The target is a DUF4183 domain-containing protein from Bacillaceae, possibly just one domain of the full protein. Its binding site is built mostly from loops, mixing hydrophobic side chains with polar groups and accessible backbone.

Target sequence: MNNNFCYCPPVPPTPPPPSNVLKAETSQYTAISDGVKTVYTNQDKVPEYSTSDILNPNDVSYINLFINGILQPATIYNVQPGSLQLLVDQSDIPRNGVPIILQFIKILSN

Starting binder, a 73-residue minibinder: GRLYRIYKNANSVQLFYLFIQSGDPEIREKIKEFAKRVMGKKLLDLTQKDIEEYADEFKEEMQEFLEENRERF

Folding the sequences together gives this model.
């Protein structure tokens, strides 16, 4: 009997361990300043540069505001569902044509 | 303290961005005043190119402010 070797079939690969990094979903609302208003709504959205409306802050983990591509402190704006208000004096409103970008980050549970 | 050392060690462009990112009202007034007086622009009108062009002058002008507020930082 010439069957003296043990053949073990290939073991399927062990699945990788769960990641220590939580996944996140992001979206972007983009509007263009008109030089006069401090309140931006879903109607101000530039669809070609946006993936969402202005989301409810309670439905996301955190929010970033960029003006002219520069990250802004949270103390100068307020977000509500469908509304962004810049907390600035009229003399400080960004000029006509300045891009205003809200980034929404939702950290997902495992 | 730790924040003062961060500001003193920052290069001019880094310091400018750190001030823009600050939630401290006094820091924000300083950078708004600099933007208006020296750059002729509103703070929220600044571009990254503007920051790069004026960063050295900004850092130079902020040295007295940093020393005056050393204990607070």

Every structure and binding effect described here is inferred by computation, not observed in an experiment.

At the start, the binder's helices place Y17 against target I70, R28 against target I76, and K32 in a salt bridge with target D92. A binder loop carrying K42, L44, D45 and L46 meets target I67, N68 and the stretch from S91 to R95. Each variant is made from the best design so far, the incumbent, and compared with it. Swaps always refer to binder residues.

Introduce D45→L and you get a large decline in predicted binding. Binder D45 rests against target R95 and hydrogen-bonds to its backbone, while its own backbone bonds to target N68. With leucine, the binder has no reliable docking position. Leucine's side chain cannot accept a hydrogen bond, which may be part of the cost.

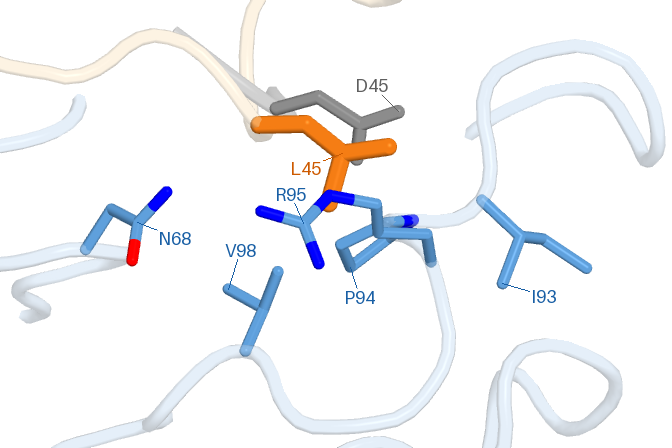
D45→L is overlaid on the earlier pose near target N68, P94 and R95, with the old side chain gray, the new one orange and target residues blue. Here and below, any dashes link polar atoms that lie close in one sampled model; the discussion ignores those that don't recur across predictions.

For Y17→D, predicted affinity stays about level. The tyrosine lies against target I70, whereas the aspartate makes no lasting contact. That aromatic contact apparently adds little overall, and the starting design remains the incumbent.

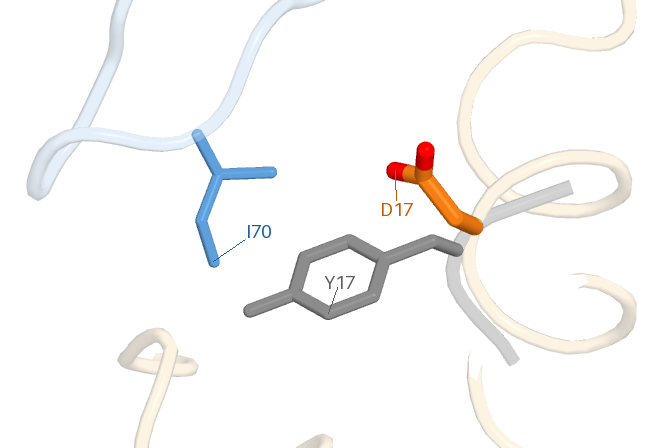
Y17→D is shown with target I70.

L46→A likely makes the binder neither tighter nor looser. Position 46 reaches target N68 through its backbone, which alanine does equally well. Binder K36 gains a salt bridge to target D92, and binder Q48 a hydrogen bond to the backbone of target G69, without net benefit. The swap is not kept.

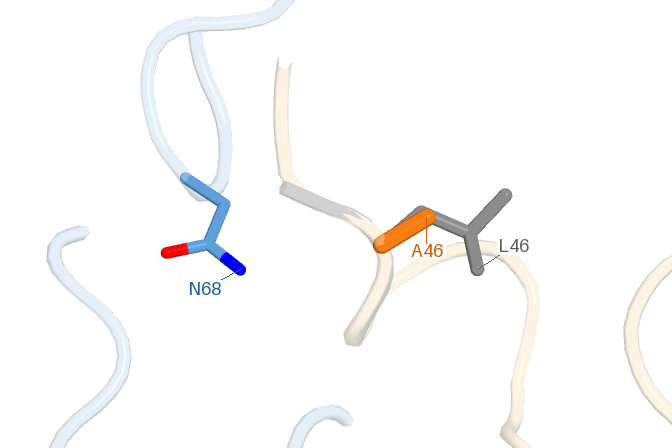
L46→A is shown with target N68.

With K32→Q, the modelled interface is likely worse than the incumbent's. Glutamine is polar but uncharged, so it cannot reproduce lysine's salt bridge to target D92. The binder's placement becomes uncertain.

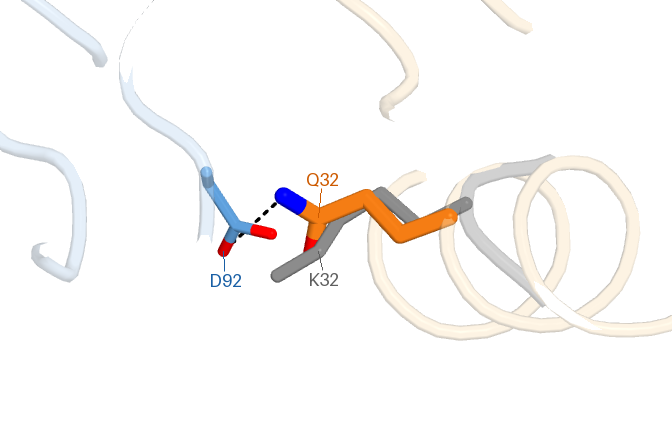
K32→Q is shown with target D92.

R28→K appears unfavorable to predicted binding. Arginine leans on target I76, and with lysine no dependable pose emerges. Both are positive, so charge alone seems insufficient. Arginine's broad, flat end may cover this surface better.

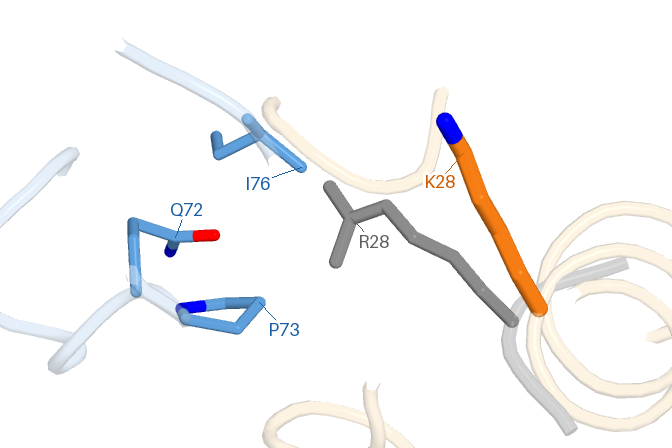
R28→K is shown with target Q72, P73 and I76.

Put in K32→F and predicted binding falls. A nonpolar ring replaces the charge that pairs with target D92, and the pose is again unresolved. Since polar and aromatic replacements both lose ground, the positive charge is probably what matters.

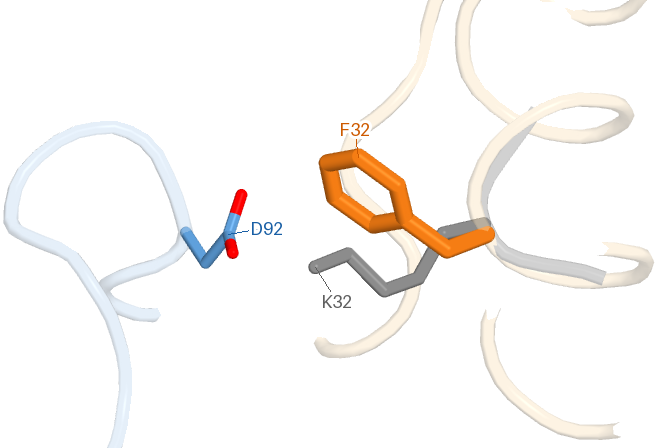
K32→F is shown with target D92.

For D45→T, predicted affinity drops sharply. The aspartate's links to target N68 and R95 give way to a complex with no trustworthy arrangement. Threonine can hydrogen-bond yet fares badly like leucine, suggesting a need for aspartate's particular geometry or its negative charge beside R95.

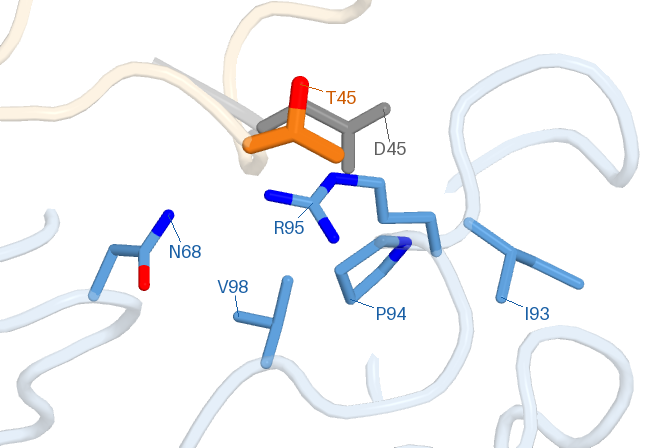
D45→T is overlaid on the earlier pose near target N68, P94 and R95.

R28→W likely gives a tighter binder in the model. Tryptophan keeps arginine's contact with target I76 and extends to target P73, while binder Q48 gains a hydrogen bond to the target's G69 backbone. Aromatic rings pack well against proline and isoleucine, and a preference for broad side chains would also explain the lysine result. This variant becomes the incumbent.

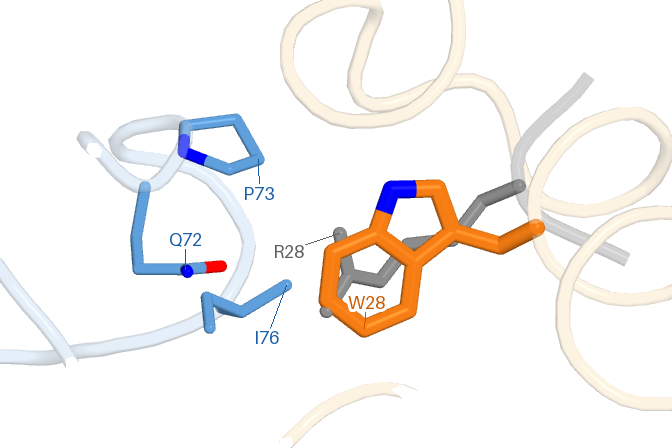
R28→W is shown with target Q72, P73 and I76.

With Y17→K, the computed interface is likely better than the incumbent's. Lysine gives up tyrosine's contact with target I70 and finds no steady partner. Binder I20 now lies against I70, and the Q48 bond disappears. Aspartate also gave up the tyrosine contact, without a gain, so removing the ring may not be the whole explanation. K17 is carried forward alongside W28.

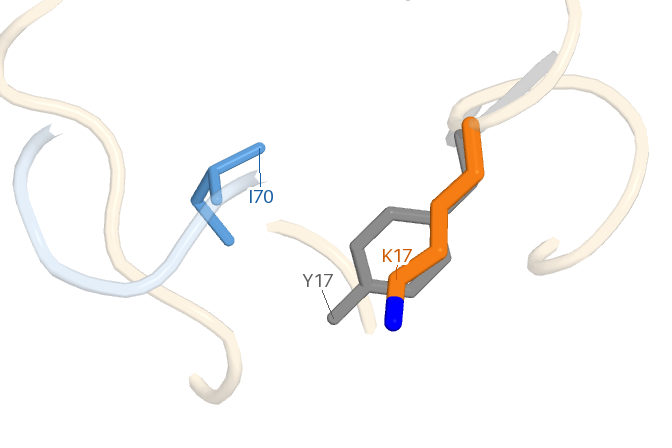
Y17→K is shown with target I70.

K59→R seems inconsequential for predicted binding. Neither side chain holds a contact with the target, and the charge is preserved. The incumbent stands.

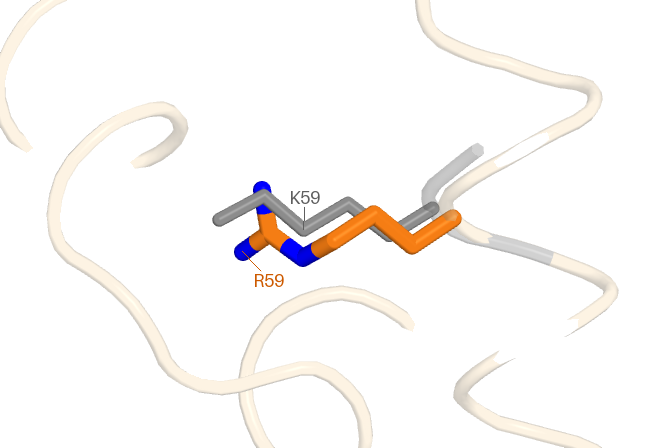
K59→R is shown with no target residue close enough to draw.

Introduce I20→Y and predicted binding declines. Isoleucine touches target I70, while tyrosine also reaches target Q72 and P73 and hydrogen-bonds to Q72. The added contacts do not explain the loss, though the larger ring may be awkward to accommodate. More contact need not mean a better design.

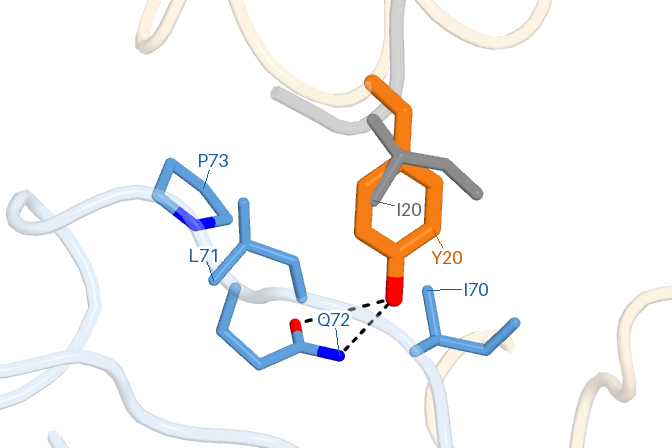
I20→Y is shown with target I70, L71, Q72 and P73.

For L18→E, predicted affinity rises substantially. Neither leucine nor glutamate steadily touches the target, so contacts offer no explanation. An effect on the binder's own helix or charge balance is possible. The variant becomes the incumbent.

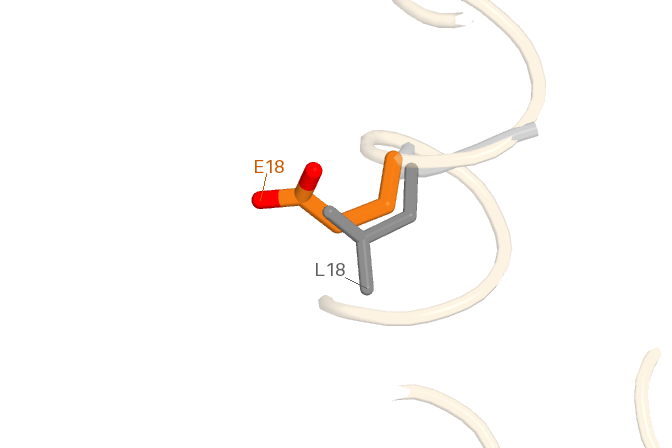
L18→E is shown with no target residue close enough to draw.

L44→I is predicted to make a looser binder. Both side chains nestle against target I67 and P94, but binder K32 loses its packing against target D92, and binder L46 its backbone bond to target N68. Isoleucine branches closer to the backbone than leucine, which may shift how the loop sits.

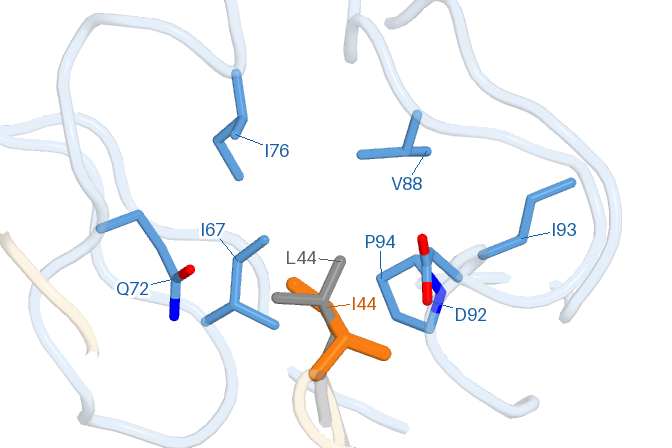
L44→I is shown with nearby target residues including I67, D92 and P94.

With G23→A + L44→E + D45→N, the modelled interface is likely far worse than the incumbent's. Binder G23 only grazes target P73 and T75, whereas L44 and D45 sit against target I67, N68, P94 and R95. The variant has no convincing pose. Putting a charge on a hydrophobic patch and neutralizing D45 are both plausible causes, but the swaps cannot be judged separately.

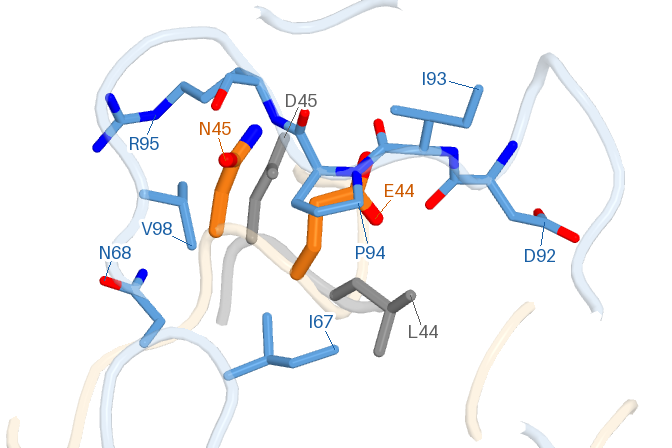
L44→E + D45→N are overlaid on the earlier pose near target I67, N68, P94 and R95.

K42→I appears to make little difference to predicted binding. Lysine's hydrogen bond to the backbone of target I93 gives way to isoleucine packing against target D92. The bond from binder L46 to target N68 also goes, so its loss alone probably does not explain the L44→I result. The incumbent keeps K42.

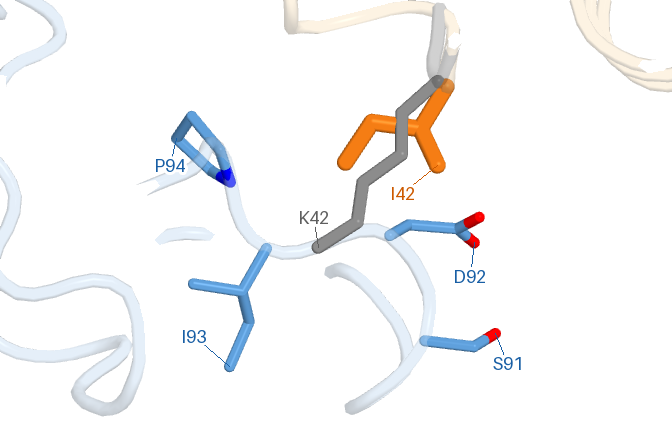
K42→I is shown with target S91, D92, I93 and P94.

Introduce L46→M + K59→R + F73→L and predicted binding improves. Methionine retains the backbone bond to target N68, and binder K42 gains packing against target D92. Binder positions 59 and 73 have no steady target contact before or after. K59→R alone was neutral on an earlier incumbent, but no single swap can take the credit here. All three are carried forward.

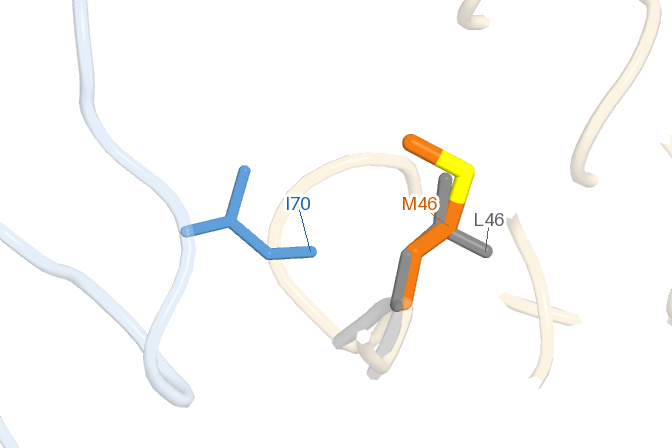
L46→M is shown with target I70.

For I51→F, predicted affinity goes down. Both residues lie against target I70, so the contacts leave the cause open. The rigid, larger ring may fit less comfortably, and the incumbent keeps isoleucine.

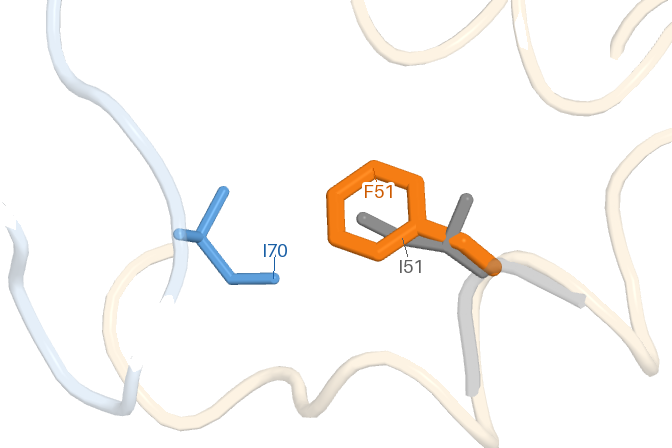
I51→F is shown with target I70.

The best design overall carries Y17→K + L18→E + R28→W + L46→M + K59→R + F73→L. It is predicted to bind far better than the start, with a confidently modelled interface.

Final binder: GRLYRIYKNANSVQLFKEFIQSGDPEIWEKIKEFAKRVMGKKLLDMTQKDIEEYADEFREEMQEFLEENRERL

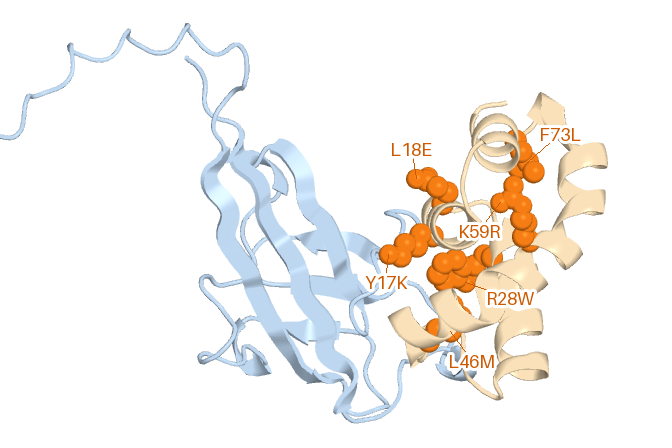
The final complex shows the target in pale blue, the binder in pale orange and side chains that differ from the start as orange spheres.

The predictions favor a binder that holds this target with a loop and supports it from the helices. In the loop, keep aspartate at 45, engaging target N68 and R95, and leucine at 44 against target I67 and P94. Every replacement tried at these positions lowers predicted binding. Positions 42 and 46 are more forgiving, with 46 bonding through its backbone.

On the helices, the predictions favor a positive lysine at 32 opposite target D92 and a broad tryptophan at 28 across target P73 and I76. Avoid uncharged residues at 32 and lysine at 28. Around target I70, isoleucine is preferred to the aromatic rings tried at binder positions 20 and 51, and binder Q21 adds a contact with target L71 in the final model. Finally, the predictions favor lysine at 17 and especially glutamate at 18, although neither holds a steady contact with the target.